# Designing a minibinder for a CheW-like domain-containing protein

Target, a CheW-like domain-containing protein: MATAINSTSFNGETLEIIAFRLHDQEFCVKTTTIREIRGWAPSTPIPHAPADVIGVMNLRGSVIPIIDLAYKLGMKSTVANERSAIVVAEVHNMVIGMLVDRVSDILTIPSSQVQPVPEISASFDKSFSEGIIANEHGMICFLNLAKMFKGSEIEEMAA

Starting binder: RRLSPEEVEELRRAQIRLDLALYKDYERNGPVLSEAARRMIDELLPPGFEVTLTFPVDGDRYSGVVIRKDRETGEYVVERYEVQ

In silico complex, binder last:
Amino acid sequence: MATAINSTSFNGETLEIIAFRLHDQEFCVKTTTIREIRGWAPSTPIPHAPADVIGVMNLRGSVIPIIDLAYKLGMKSTVANERSAIVVAEVHNMVIGMLVDRVSDILTIPSSQVQPVPEISASFDKSFSEGIIANEHGMICFLNLAKMFKGSEIEEMAA
Amino acid sequence: RRLSPEEVEELRRAQIRLDLALYKDYERNGPVLSEAARRMIDELLPPGFEVTLTFPVDGDRYSGVVIRKDRETGEYVVERYEVQ
Repeated sequence: MATAINSTSFNGETLEIIAFRLHDQEFCVKTTTIREIRGWAPSTPIPHAPADVIGVMNLRGSVIPIIDLAYKLGMKSTVANERSAIVVAEVHNMVIGMLVDRVSDILTIPSSQVQPVPEISASFDKSFSEGIIANEHGMICFLNLAKMFKGSEIEEMAA
Repeated sequence: RRLSPEEVEELRRAQIRLDLALYKDYERNGPVLSEAARRMIDELLPPGFEVTLTFPVDGDRYSGVVIRKDRETGEYVVERYEVQ
């Protein structure tokens, strides 16, 4: 009977995602990469930083880069306000903060619900997407953080 | 004692759920800790862990609140700080 339980592991396995907004578009990532969520706070700019790096922030003694995620995706930069948030993620064993316009919710969905990104959608860089998820309020673009941030790129951002 | 990978993952999930709930509570109610937020901290925050609420203030300053639950008394200890 052990093989029946293990071999019947859920092929329609669920995904836990955190949804957030960049301008008028909804995005999400797996919660497995997320360490914490904070309300927006000003970051300290650094000279000669890459264009998508807004600055750095001291998070409990660790200095982490704050990334303009919309800009990274080829969209207009996020203009932070009181509803903006910093989503803290660990990517390639480094911690980064991602500025988003606001955080929407944590959702658990069937992994089978992820569909291919339509080819004609051009509002953002689709090379970083794993697919889209349709829900009652619209489409959510599922991002792959590991694709968005190469290890060498993150190392440069922290420097 | 060291935590197992499963225990670490459980704490991480609890942390982000709590963070989201408190972010949304701040968005609705400002810097006042609501009854719902208090209940959520009681239910989700492991002993010895802290939660931080961060909210903007006028100008360049930014305020935060660290809330922890005292393991012996069950009372909330609230510490306010400013982040520039």

All structures here are computed, so every contact and binding effect is a prediction rather than a measurement.

## L20V

Binder L20, in helix 1, rests against target V103, D105 and I106. Should I expect L20V to boost binding?

Prediction: No, expect little change. Valine still reaches target V103 and I106, which may be enough nonpolar contact, and binder K24 gains a salt bridge to target D105. The parent sequence, meaning the best design so far, remains the starting binder.

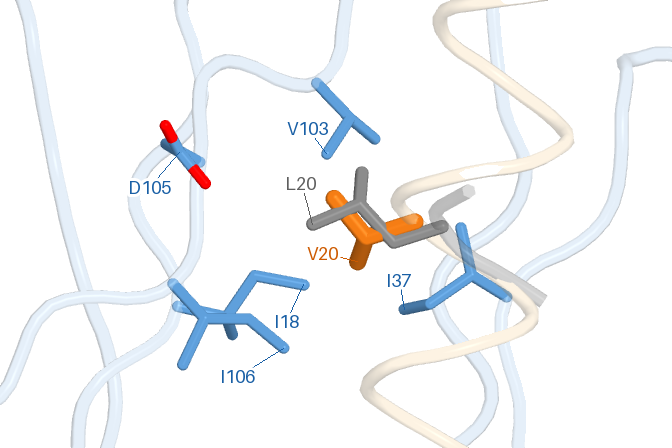
L20V near target V103, D105 and I106, with the old side chain gray, the new one orange and target residues blue. These views use one predicted model apiece and draw its polar contacts as dashes; some don't hold up in repeat predictions, and the text doesn't count them.

## I16L, L20R, Y23E and Y62F

Binder I16, L20 and Y23 cover a largely nonpolar target patch including I34, A85, V103 and I106, while binder Y62, in strand 2, meets target W40, A41 and P42. Will these replacements let the binder engage more strongly?

Prediction: No, less strongly, and the parent sequence stays. The model yields no reliable bound arrangement. Placing charges against the nonpolar patch may be costly, though no replacement is tested alone.

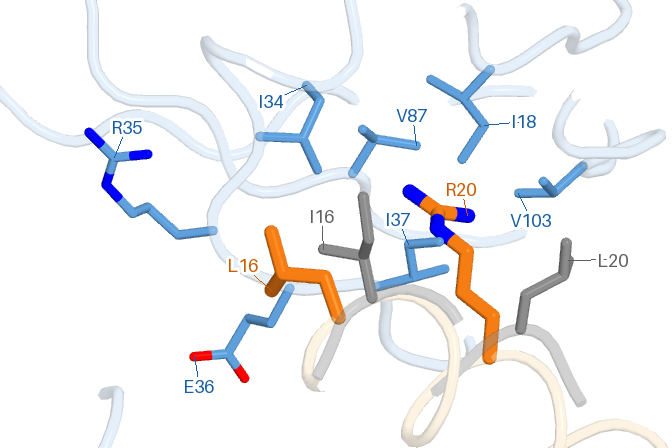
I16L and L20R laid onto the parent sequence's pose, near target I34, I37 and V103.

## R17K and Y62T

Binder R17, in helix 1, forms a salt bridge with target E16 and touches I106, while binder Y62 lies along target W40 through P42. Do R17K and Y62T affect binding?

Prediction: They don't appear to, and neither is kept. Lysine preserves the salt bridge but leaves target I106, and threonine reaches only target A41. The contacts do not explain why these losses cost so little.

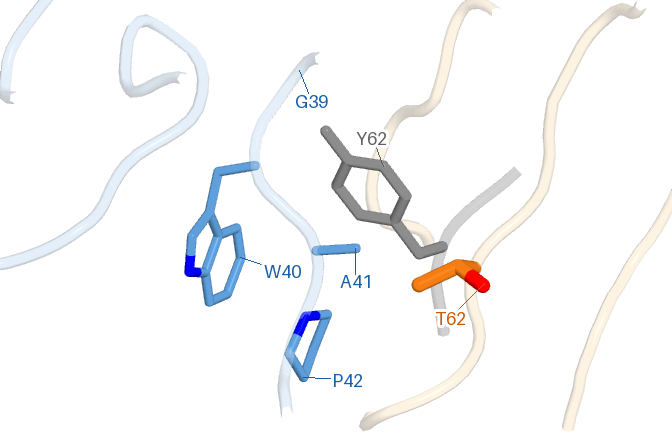
Y62T beside target W40, A41 and P42.

## T54Q

Binder T54, in strand 1, hydrogen-bonds to target R38. Is T54Q a gain or a loss for binding?

Prediction: Seemingly neither, so threonine stays. Glutamine also hydrogen-bonds to target R38 and probably fills the same role, although binder Y81 loses its own bond to that arginine.

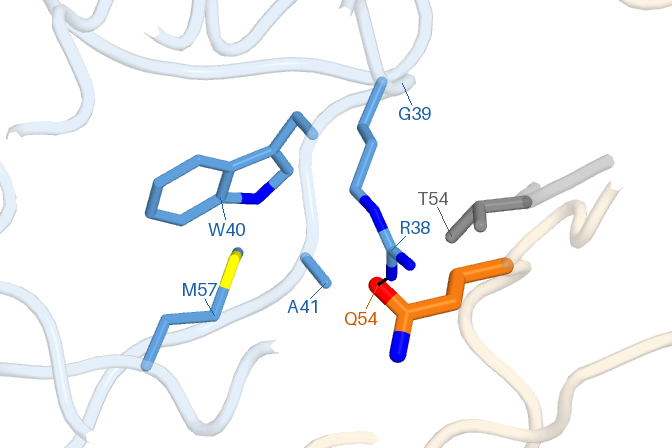
T54Q beside target R38, G39 and W40.

## R13N, L20W, Y62M and Y81W

Binder R13 pairs with target E16, and binder Y81, in strand 3, hydrogen-bonds to target R38. Binder L20 and Y62 sit by target I106 and W40, respectively. Where does a design replacing all four land relative to the parent sequence?

Prediction: Below it, so it is dropped. Its placement on the target is uncertain. Tryptophan might crowd the helix while asparagine gives up a charge pair, but these effects cannot be separated.

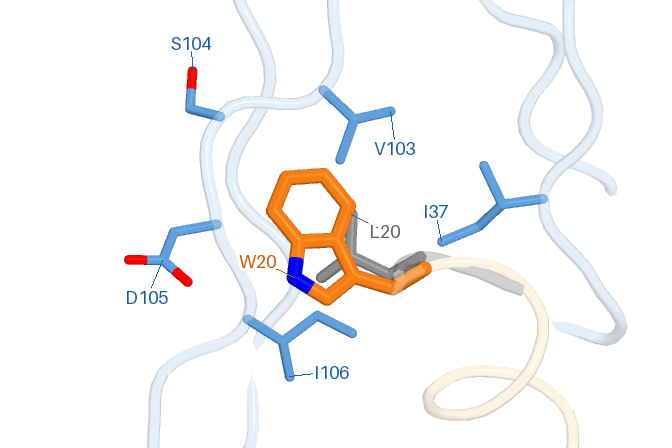
L20W near target V103, D105 and I106.

## Y23L, T52E, Y62W and V83R

Binder Y23 hydrogen-bonds to the backbone of target R83 and V103. Binder T52, in strand 1, touches target R38, binder Y62 covers target W40 through P42, and binder V83, in strand 3, has no lasting contact. How would binding shift with these replacements?

Prediction: It would probably strengthen, and all four enter the parent sequence. Binder E52 adds a salt bridge to target R38, a plausible but unisolated source of the gain. Binder L23 trades the hydrogen bonds for contact with target I37 and R38, binder W62 touches target A41 and P42, and binder R83 finds no steady partner.

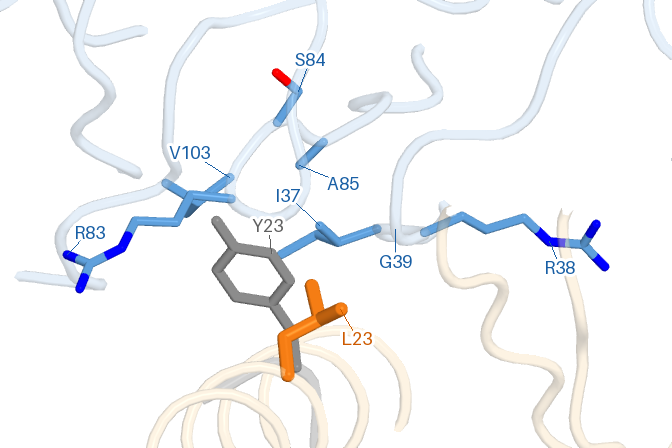
Y23L among target I37, R38, R83 and V103.

## D19M and K24M

In helix 1, binder D19 and K24 hydrogen-bond to the backbone of target I37 and S104, respectively. Should I expect methionine at both positions to boost binding?

Prediction: No, expect a steep decline, and the parent sequence stands. No dependable complex emerges. Methionine is poorly suited to such hydrogen bonds, which may help position the helix.

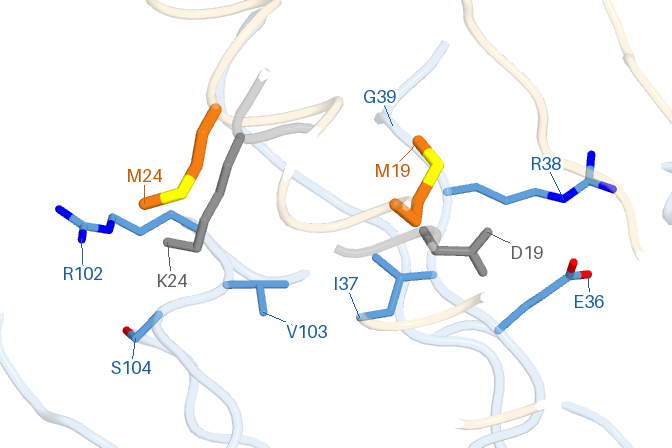
D19M and K24M near target E36, I37 and S104.

## R13E, E27K, E52R and P56K

Binder R13, E27 and E52 form salt bridges with target E16, R102 and R38, respectively, and binder P56 touches target W40. Will these replacements make the binder hold more tightly?

Prediction: No, far less tightly, so none is kept. The model cannot place this design with confidence. The charge reversals probably turn attraction into repulsion, though each replacement's share is unknown.

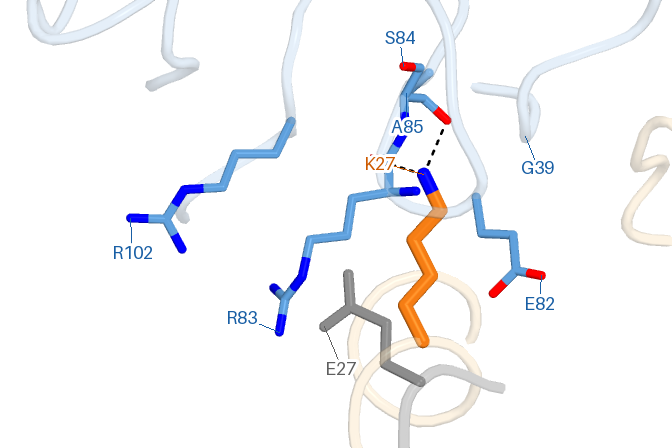
E27K near target E82, R83 and R102.

## L23W

Binder L23 lies against target I37 and R38. Does L23W affect binding?

Prediction: It seems to weaken it, so leucine stays. Tryptophan meets target G39 and R83 instead, and binder I16 loses touch with target I106. The bulky double ring may nudge the helix out of place.

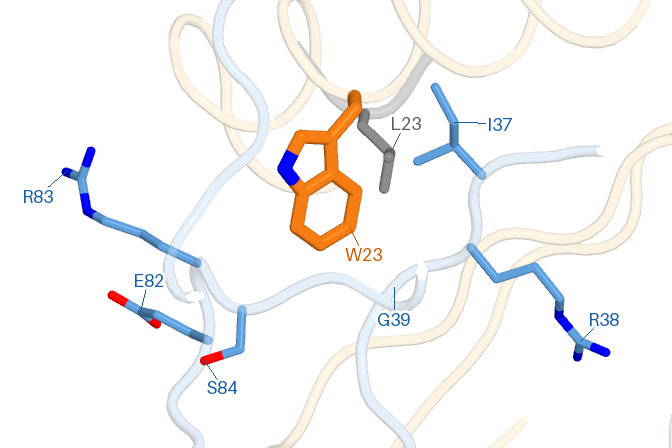
L23W among target I37, R38, G39 and R83.

## F49N

Binder F49, in strand 1, makes no lasting contact with the target. Is F49N a gain or a loss?

Prediction: Seemingly a large gain, and it joins the parent sequence. Asparagine also stays off the target, but neighboring binder E50 gains salt bridges to target R38 and R60, while binder P56 leaves target W40. The benefit is probably indirect, perhaps a local rearrangement that presents the glutamate to those arginines.

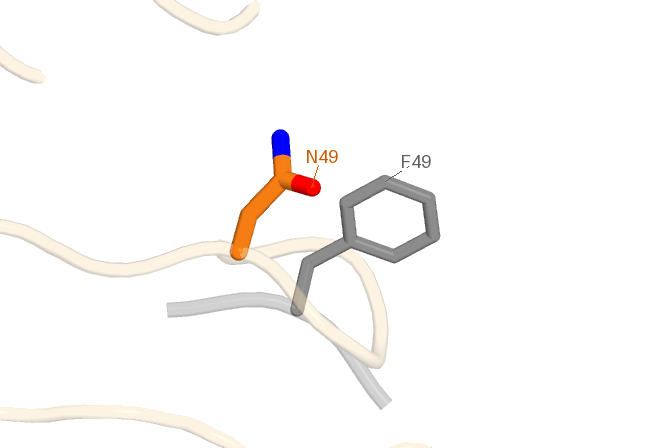
F49N, with no target residue close enough to be drawn.

## W62F

Binder W62 now spans target W40, P42, N81 and E82. Where does W62F land relative to the parent sequence?

Prediction: Below it, so tryptophan stays. Phenylalanine reaches only target A41 and P42, and binder E50 loses its salt bridge to target R38. The broader ring seems useful in this parent sequence, although the earlier tolerance of threonine suggests that size does not always matter here.

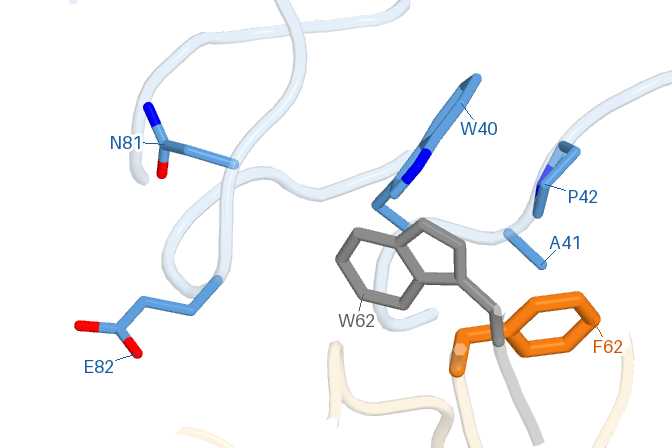
W62F near target W40, P42, N81 and E82.

## I16R

Binder I16 nestles against target T31, I34 and I106. How would binding shift with I16R?

Prediction: It would likely weaken, so isoleucine stays. Arginine gains a salt bridge to target E16 and hydrogen bonds to the backbone of target T31 and I34, but leaves I106. Binder R12 loses those same backbone bonds, so the new arginine appears to displace a useful neighbor while sacrificing nonpolar contact.

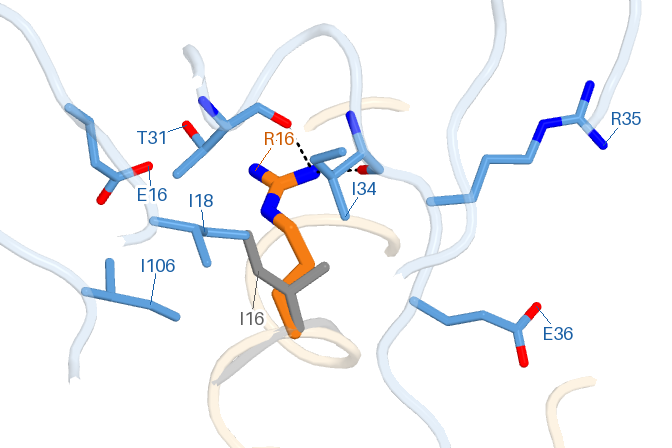
I16R among target E16, T31, I34 and I106.

## R12T, R13A, L20F and E52Y

Binder R12 bonds to the backbone of target T31 and I34. Binder R13, L20 and E52 meet target E16, the patch around I106, and R38, respectively. Should I expect these replacements to boost binding?

Prediction: No, expect a large decline, and all are discarded. Binder F20 adds contact with target S104, and binder Y52 makes a backbone hydrogen bond with target G39. However, binder T12 merely touches target R35, binder A13 has no steady partner, and position 52 loses its salt bridge. The polar losses plausibly outweigh the additions.

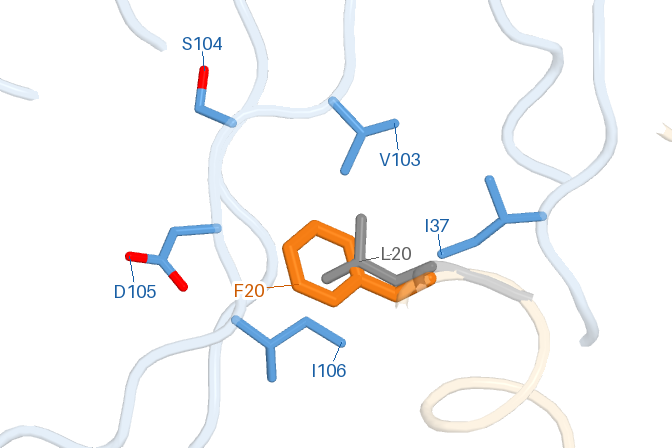
L20F beside target V103, S104, D105 and I106.

## L11E and L23Y

In helix 1, binder L11 has no steady target contact, while L23 now touches only target I37. Will L11E and L23Y let the binder engage more strongly?

Prediction: Yes, more strongly, and both enter the parent sequence. The restored tyrosine lies against target R83, A85 and V103 and again hydrogen-bonds to the backbone of R83 and V103. Its ring and hydroxyl probably suit this site, though L11E may also contribute.

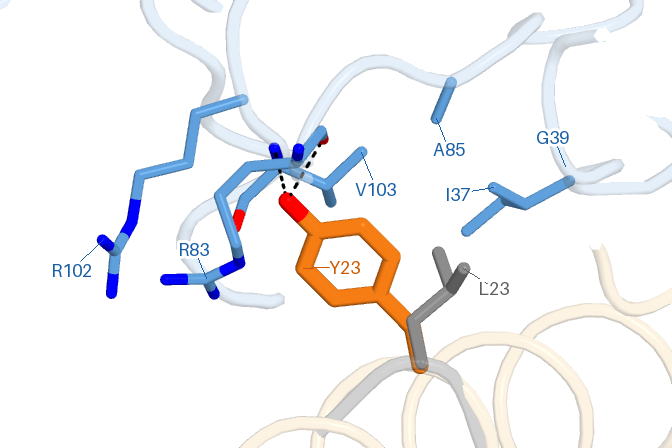
L23Y among target R83, A85 and V103.

## Y23F and E52T

Binder Y23 bonds to the target backbone through its hydroxyl, while binder E52 pairs with target R38 and shares a backbone hydrogen bond with target G39. Do Y23F and E52T affect binding?

Prediction: They seem to weaken it greatly, so neither is kept. Lacking the hydroxyl, phenylalanine shifts toward target I37, R38 and G39. Threonine still touches target R38, but binder positions 50 and 52 both lose their salt bridges to it. Either replacement, or both, could be responsible.

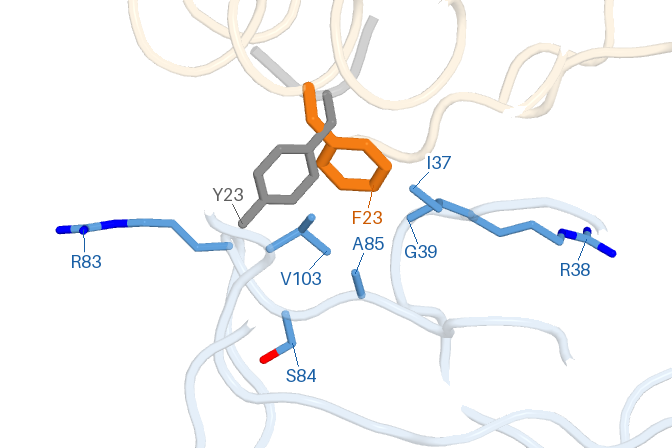
Y23F among target I37, R38, G39 and A85.

## What does this target want from a binder?

The best design carries L11E, F49N, T52E, Y62W and V83R, and is predicted to bind far better than the starting binder.

Final sequence: RRLSPEEVEEERRAQIRLDLALYKDYERNGPVLSEAARRMIDELLPPGNEVELTFPVDGDRWSGVVIRKDRETGEYVVERYERQ

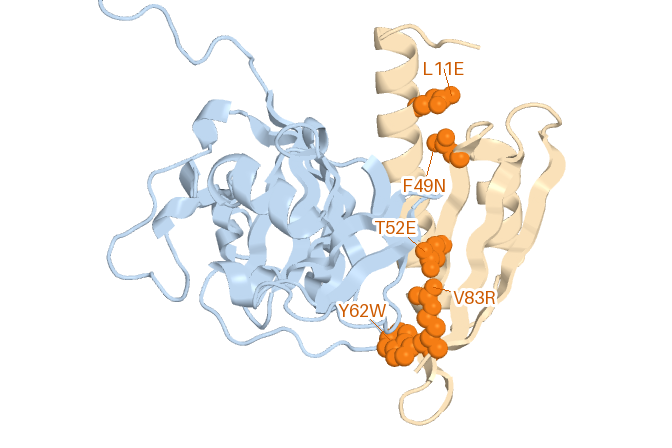
The whole final complex, with the target pale blue, the binder pale orange and side chains that differ from the start as orange spheres.

Along binder helix 1, the predictions favor nonpolar I16 and L20 against target I106, with valine tolerated at 20. They also favor binder R12, D19 and Y23 for hydrogen bonds to the target backbone. Complementary charges surround these: binder R13 and R17 face target E16, binder K24 faces target D105, and binder E27 faces target R83 and R102.

On the binder's strands, they favor acidic E50 and E52 near target R38, supported indirectly by binder N49, and a broad tryptophan at 62 across target W40 through P42, N81 and E82.

They disfavor reversing paired charges, removing side chains that bond to the target backbone, and placing arginine at binder position 16 or tryptophan at 23. The first two lessons rest on combined replacements, so they are less certain for any single position.